The target was the uncharacterized Saccharomyces cerevisiae protein YDL144C: MSRILVIGAGGVGVITALSLWLKKESDVSLVVRSDYDRVLKHGYTIESCDYGRLEGWRPHHIYSSVEDAASAADNQGYNYIVVTTKNIIDGPVNSRVSNIIRPVLEKNKELHGPQLTTHILLVQNGIDIEKEIWAEFPREQYRYTVLSGIQLIGSTKIGSGHISQVGQDHLSCGAFDPQDAAAIQAANDFVRMYSNEGQNFVEFDPRVRYSRWKKLLYNAAINTSTALVGLDVPRCLEFGVNKKSTEIEVFHPAMREIIAIAASEGIIIEEEFITMFTEITRKKVFKPSMCVDCEKGQLMELEVILGNPIRIAKRNGVATPTLSILYNLLVLVQAKLKERKGLLKFDEKTATLVDE

The starting binder was a 121-residue nanobody: EVQLVESGGGLVKPGGSLRLSCAASGFPFSSYAAAWFRQAPGKEREFVSAISSGGSTTYADSVKGRFTISRDNAKNSLYLQMNSLRAEDTAVYYCAAKYSKTYHWGQYDYWGQGTLVTVSS

Modelled complex:
């Protein structure tokens, strides 16, 4: 029975833990930070379009921190580390994925040495998210694989210990290194462990990089625009000049720039996906995840969604006028959020940023 | 031995046309995405255009409408038709190829040595 640690207890993380728990093939642990005491005492209330209504639900184990999960007396090592946290690389250092997972990797290595390969599944948005893991954990010192989870789900924490899932769970899971046989096997095993026949849709993804660049069309154009203006997708489309300017002057140009950047990296995305991604949420009154994060006063995944593709564009000589405007305005929104959180201070008497 | 060999570069006046060719050998070209990049003196290399193994095309905004990428898989060849050339199109043009079902990070696998295009009065 695989031992699985899910890190992050937002809407995605809780549903991930629930799906694995329902399959009854895994020992499921969840890291629950601010809601730990509430969930320990009362469990989760879950309203799921896929899995039904549950009250008082808990996975097999809950912990208040990754450090506690790693140092638990009965910890026999985790086969999978599933990271569902937001990837805020311009945020606090302790929010870096490598720092988050390090206690578990070190404990697995202490317990098993080279006998346990740790499978790190990144269920996070953006591109180049795996590079930090490869840079921070040399393969001569650590036994691990890095897997990609692309999850299309409408799941939100709507209160302490209360999860609402209104969008059907679709997960695509694959290996970032497609020549790593252990990673491919681990991804296929995770697909099997996650699959609840008839209740969700989960598949092996043989082309992780293509899939992430394709999803970035939506994230880089629509998530960003909605976050900037605080509107759901239908309102963004209907409020445009002649009900057209948002898609013609903002969404489509941003998506074309992403397609060009992907092509400069050898990944060819068909232009028909511009129309597909513009239309999939046109009639769905909800706010994309970045917009929701911003409204909750939480930092955005700005660098992995916009920063990374723009840096690639600069390196490869691809023009990004639309993405660059979106990025630079959202840098200001991110700074505003950081200031509100006490991560940034502005001295109003001098009109300057307070360093250090 | 894998080779990509560009040809067709030269001197052309503004508003003129050139057709670049890239001959591929030593690998199954029909299974590869192919692209053109260019590098002007003192500048970074920049993306120009790409074509998938199935024929889908992508263009940088600066060349869209003026340049046309095409391929002939039977001849293992990639082409770039360049019309309405401008001084800023002056660069060394490189052919590149990437396995279209690749699992590797998104950089192109193979590169040619380049062909010089000069657009000048």

The target site comprised a helix and loop running from Arg256 to Glu271, flanked by residues 312–318, 128–134, 176–179 and Arg209. Numbering is sequential along each chain and follows no antibody scheme. All structures and binding effects here were computed, not measured. Each mutant was compared with the template, the best design so far. The first template was the starting nanobody, which could not be placed reliably on the target.

## Mutant 1

F27R in CDR1 joined K101L and W105Y in CDR3, all at positions without assignable contacts. Following these edits, the binder was predicted to bind as poorly as the template. Its placement stayed uncertain, and the edits were dropped.

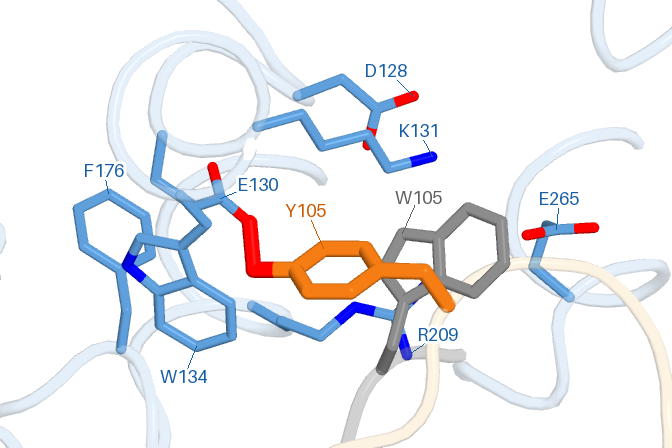
W105Y, old side chain gray and new orange, with target residues including Glu130, Lys131 and Trp134 in blue. In every panel, a dashed line is a polar contact in that particular model; the text goes by what most predictions agree on, which may be fewer bonds.

## Mutant 2

F27R was combined with K98R and K101G, replacing two CDR3 lysines with no known partners. Under these edits, the modelled interface became neither stronger nor weaker. No dependable binding mode emerged, and the template stayed.

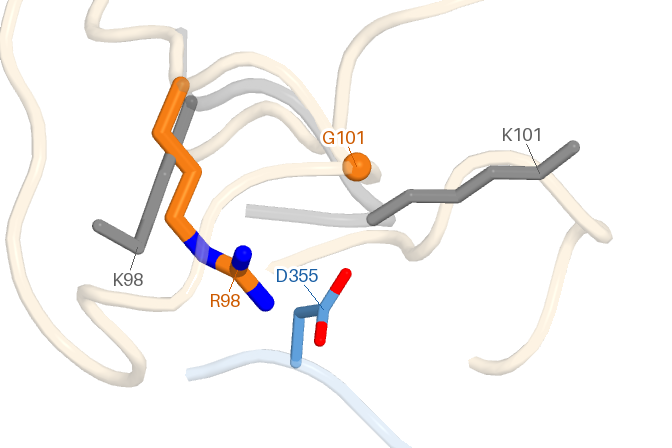
K98R and K101G with target Asp355, the old binder superposed on the new pose.

## Mutant 3

F27R and K101L came with Q107H in CDR3, again without prior contacts to compare. The prediction placed this mutant level with the template. Still lacking a settled position, it was set aside.

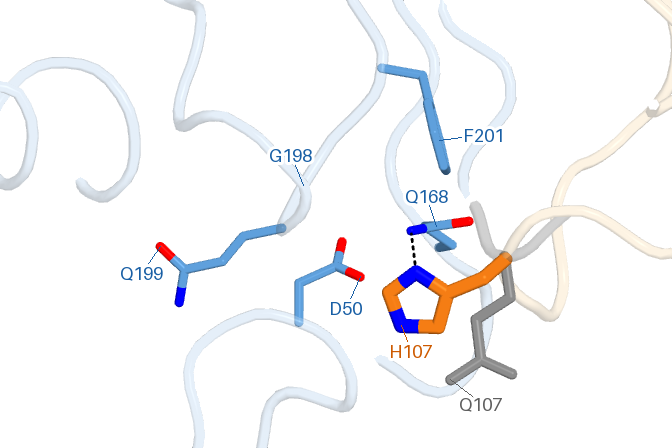
Q107H with target Asp50, Gln168 and Phe201, the old binder superposed on the new pose.

## Mutant 4

P28T in CDR1 and H104R in CDR3 replaced residues with no defined contacts. The predicted annotation was strongly affinity-enhancing. The binder now had a defined pose, with its Arg104 against target Pro178 and hydrogen-bonded to Gln179, while its Thr28 made no lasting contact. Arginine's reach may have anchored CDR3, though removing the proline could also have helped. This became the template.

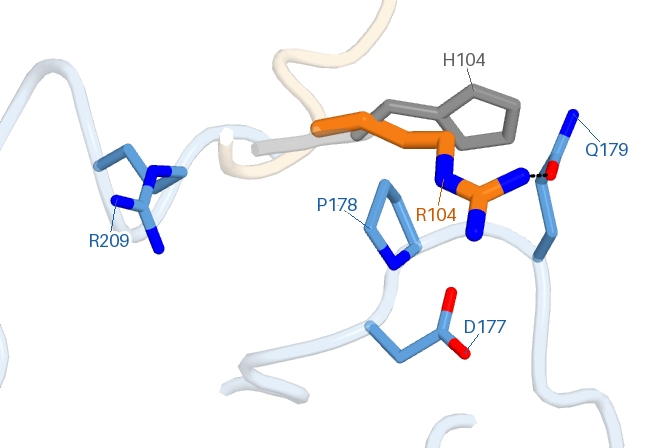
H104R with target Asp177, Pro178, Gln179 and Arg209.

## Mutant 5

S56R and T58V in CDR2 accompanied G106H in CDR3. Ser56 had grazed target Ile268 and Glu270, Thr58 had rested on Ile259, Ala260 and Ala263, and Gly106 had brushed Arg209 and Glu265. Following these edits, the binder was expected to bind less tightly.

Arg56 formed a salt bridge with target Glu272, Val58 added Ile268, and His106 found no steady partner. Binder Lys98, Thr102 and Tyr103 lost contacts, which perhaps outweighed the gains. The template stayed.

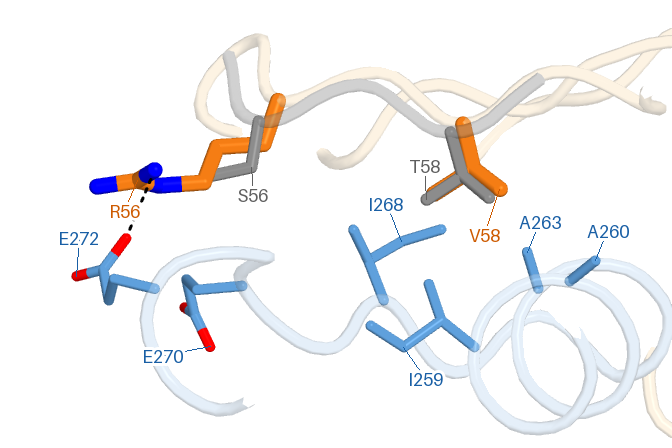
T58V and S56R with target Ile259, Ala263, Ile268, Glu270 and Glu272.

## Mutant 6

T58V and G106H came with Y108W in CDR3. Tyr108 had lain along target Ser264, Glu265 and Gly266, hydrogen-bonding to the backbone of Ala263 and Gly266. Under these edits, the modelled interface became far weaker. The binder could no longer be placed reliably, and the edits were dropped. Two enlarged side chains may have disturbed this version of CDR3.

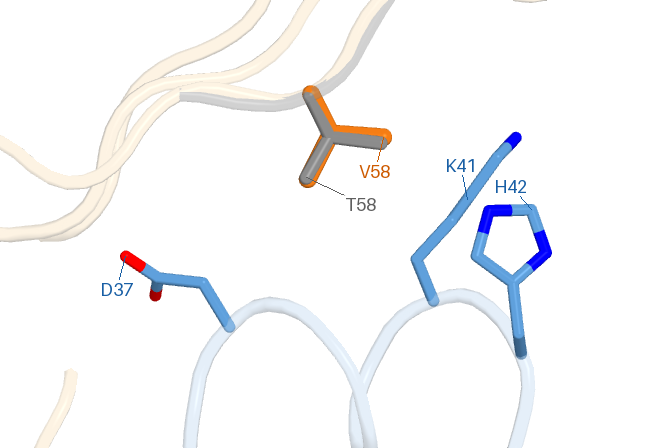
T58V with target Asp37, Lys41 and His42, the old binder superposed on the new pose.

## Mutant 7

Y108W was paired with Y99N, at a CDR3 position without steady target contact. The prediction placed the pair about level with the template, which was retained. Asn99 stayed unengaged. Trp108 covered the same target stretch as the tyrosine but hydrogen-bonded to the Ser264 backbone, suggesting that either aromatic could serve.

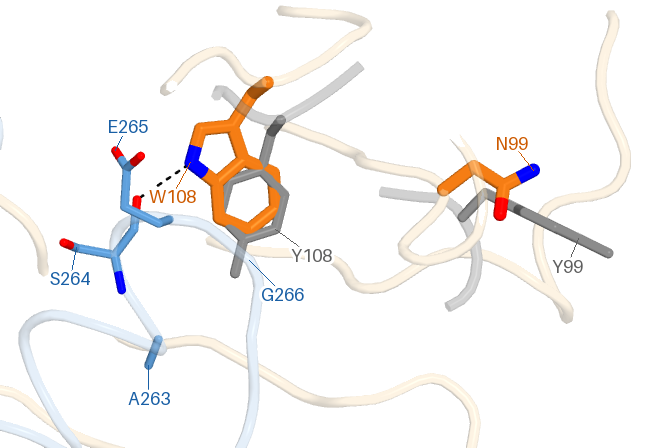
Y108W and Y99N with target Ala263, Ser264, Glu265 and Gly266.

## Mutant 8

A33V in CDR1 joined S56R. Ala33 had only skimmed target Gly266 and Ile268. The predicted annotation was affinity-reducing. Val33 settled against both residues and Arg56 again paired with target Glu272, but binder Lys98 left Gly266, and binder Tyr103 left Arg207 and Tyr210. These CDR3 losses may have cancelled the local gains. Neither edit was kept.

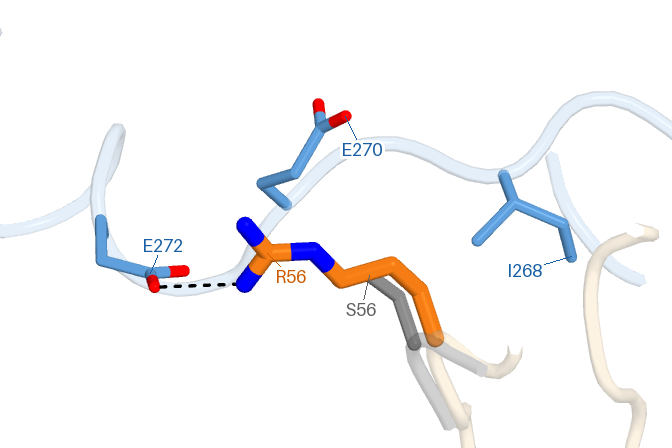
S56R with target Ile268, Glu270 and Glu272.

## Mutant 9

R104K alone replaced the arginine that touched target Pro178 and hydrogen-bonded to Gln179. Following this edit, the binder was predicted to bind less tightly. Lys104 only grazed Gln179. Since the charge was unchanged, arginine's longer reach and flat, hydrogen-bonding guanidinium group probably made the difference. Arg104 stayed.

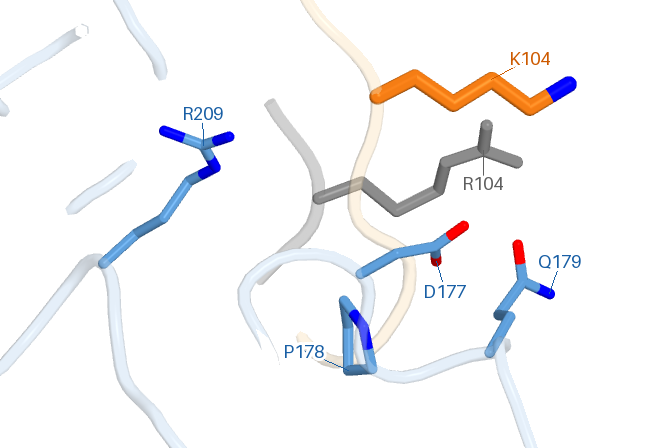
R104K with target Asp177, Pro178, Gln179 and Arg209.

## Mutant 10

A33V, S56R, Y99N and G106H were combined with S100P in CDR3, where serine had brushed target Arg207. None of the replaced residues had made more than light contact. Under these edits, the modelled interface became stronger.

Val33 lay against target Gly266 and Ile268, Arg56 met Glu270, and His106 grazed Glu265. Binder Asn99 and Pro100 had no steady partners, but Tyr103 gained a hydrogen bond to target Glu130. Only the three CDR3 edits separated this design from mutant 8, so together they may have reshaped the loop, perhaps through proline's rigidity. All five entered the template.

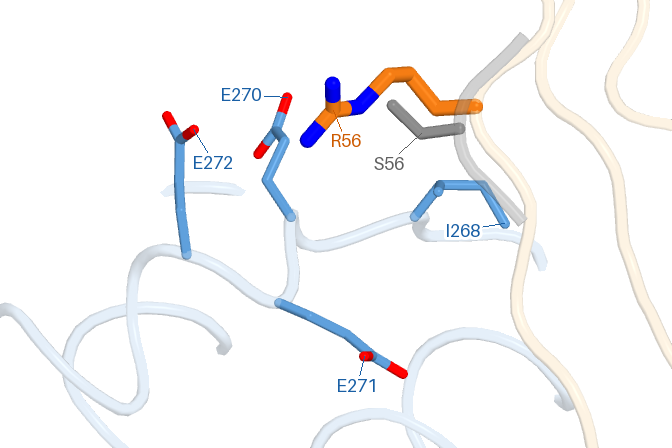
S56R with target Ile268, Glu270, Glu271 and Glu272.

## Mutant 11

K101F, W105Y and Q107A all fell in CDR3. Lys101 had skimmed target Pro178 and Gln179, Trp105 had leaned on Lys131 and Trp134, and Gln107 had hydrogen-bonded to Asn316. The prediction placed this mutant below the template.

Phe101 reached target Arg207 and Ala107 met Glu265, while Tyr105 held no stable contact. Losing the broad indole surface and the glutamine's hydrogen bond plausibly cost more than was gained. The edits were dropped.

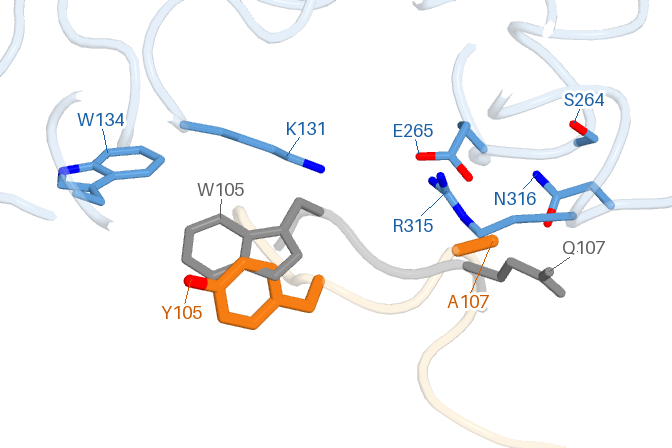
Q107A and W105Y with target Lys131, Trp134, Glu265 and Asn316.

## Mutant 12

A50M and T58F in CDR2 accompanied W105K. Ala50 had lightly touched target Ala263 and Ile268, Thr58 had sat on Ile259 and Ala263, and Trp105 on Lys131 and Trp134. The predicted annotation was affinity-reducing.

Met50 and Phe58 covered more of the surface around target Ala263, but Lys105 disengaged. A lysine probably suited the neighbourhood of target Lys131 poorly, though crowding from CDR2 could not be excluded. The template stayed.

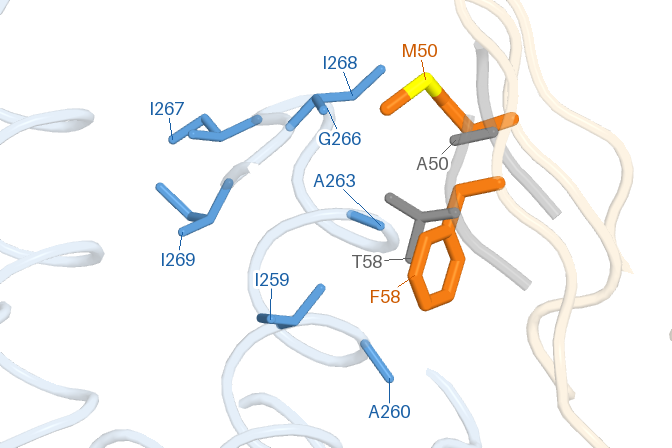
T58F and A50M with target Ile259, Ala260, Ala263, Gly266 and Ile268.

## Mutant 13

G54E in CDR2 and A60V in the framework joined T58V and Y108W. Gly54 and Ala60 had lacked steady contacts. Thr58 had touched target Ile259 and Ala263, while Tyr108 had covered Ser264 and Gly266 and hydrogen-bonded to the Ala263 backbone. Following these edits, the binder was predicted to bind far more tightly.

Val58 added target Ile268, consistent with a nonpolar side chain suiting that patch. Trp108 added Glu265 and bonded to the Ser264 backbone. Binder Glu54 and Val60 remained unengaged. Elsewhere, binder Arg56 formed a salt bridge with target Glu270, and binder His106 now sat in a hydrogen-bond network.

No single edit could be credited. Val58, His106 and Trp108 had also coincided in mutant 6, so their value apparently depended on the surrounding sequence. All four edits were carried forward.

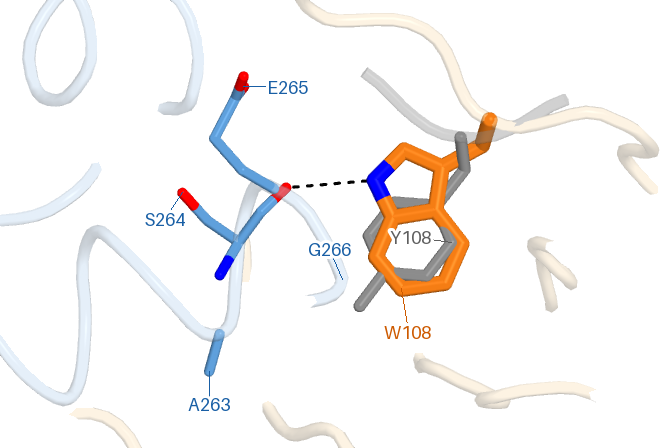
Y108W with target Ala263, Ser264, Glu265 and Gly266.

## Mutant 14

W105E and H106W changed adjacent CDR3 residues. Trp105 had rested on target Glu130, Lys131 and Trp134, and His106 had hydrogen-bonded to Asp128, Lys131, Glu265 and Arg315. Under these edits, the modelled interface became weaker.

Glu105 found no lasting partner, while Trp106 moved onto target Lys131 and Trp134 without the histidine's hydrogen bonds. Histidine can both donate and accept such bonds, which likely suited this mixed-charge pocket better. The edits were dropped.

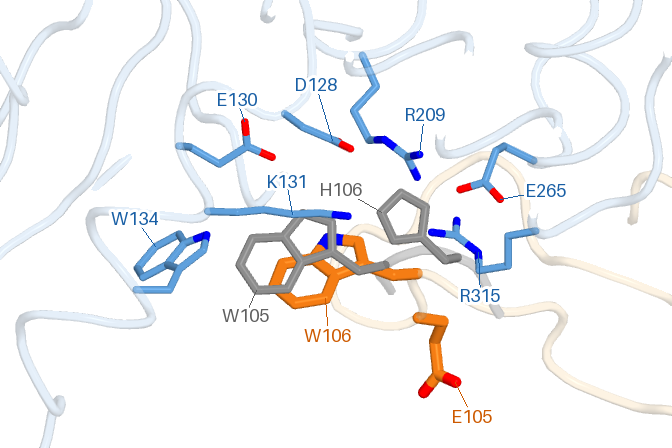
H106W and W105E with target Asp128, Lys131, Trp134, Glu265 and Arg315.

## The resulting design

Mutant 13 was the best overall, with a confidently modelled interface and far better predicted binding than the start. It carried P28T, A33V, G54E, S56R, T58V, A60V, Y99N, S100P, H104R, G106H and Y108W.

Final sequence: EVQLVESGGGLVKPGGSLRLSCAASGFTFSSYVAAWFRQAPGKEREFVSAISSEGRTVYVDSVKGRFTISRDNAKNSLYLQMNSLRAEDTAVYYCAAKNPKTYRWHQWDYWGQGTLVTVSS

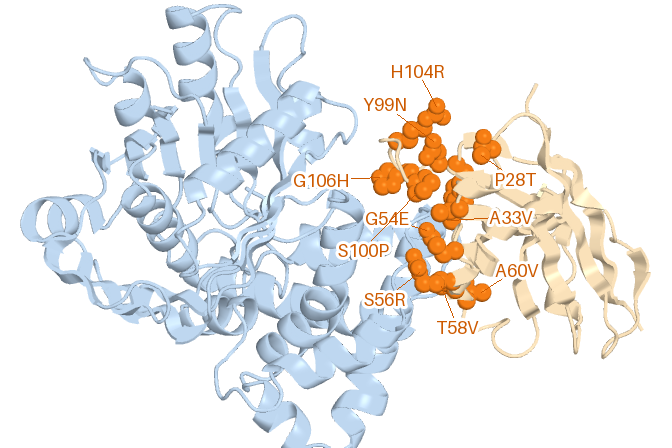
The final complex, target pale blue and binder pale orange, with side chains that differ from the start as orange spheres.

The predictions favored an interface carried largely by CDR3: Tyr103 hydrogen-bonding to target Glu130 and Trp134, tryptophan at 105 against Lys131 and Trp134, histidine at 106 in the charged pocket, and an aromatic at 108 along Ser264 to Gly266. Arginine was preferred to lysine at 104, although its final contact was through its backbone, to target Arg209.

Around this core, the favored design set valines at 33 and 58 against the nonpolar patch at target Ile268, framework Phe47 against Ala263 and Val318, and arginine at 56 beside Glu270. The predictions argued against replacing binder Trp105 or His106, though those changes were only tested in combinations, and against adding bulk or salt bridges elsewhere at the expense of CDR3's fit.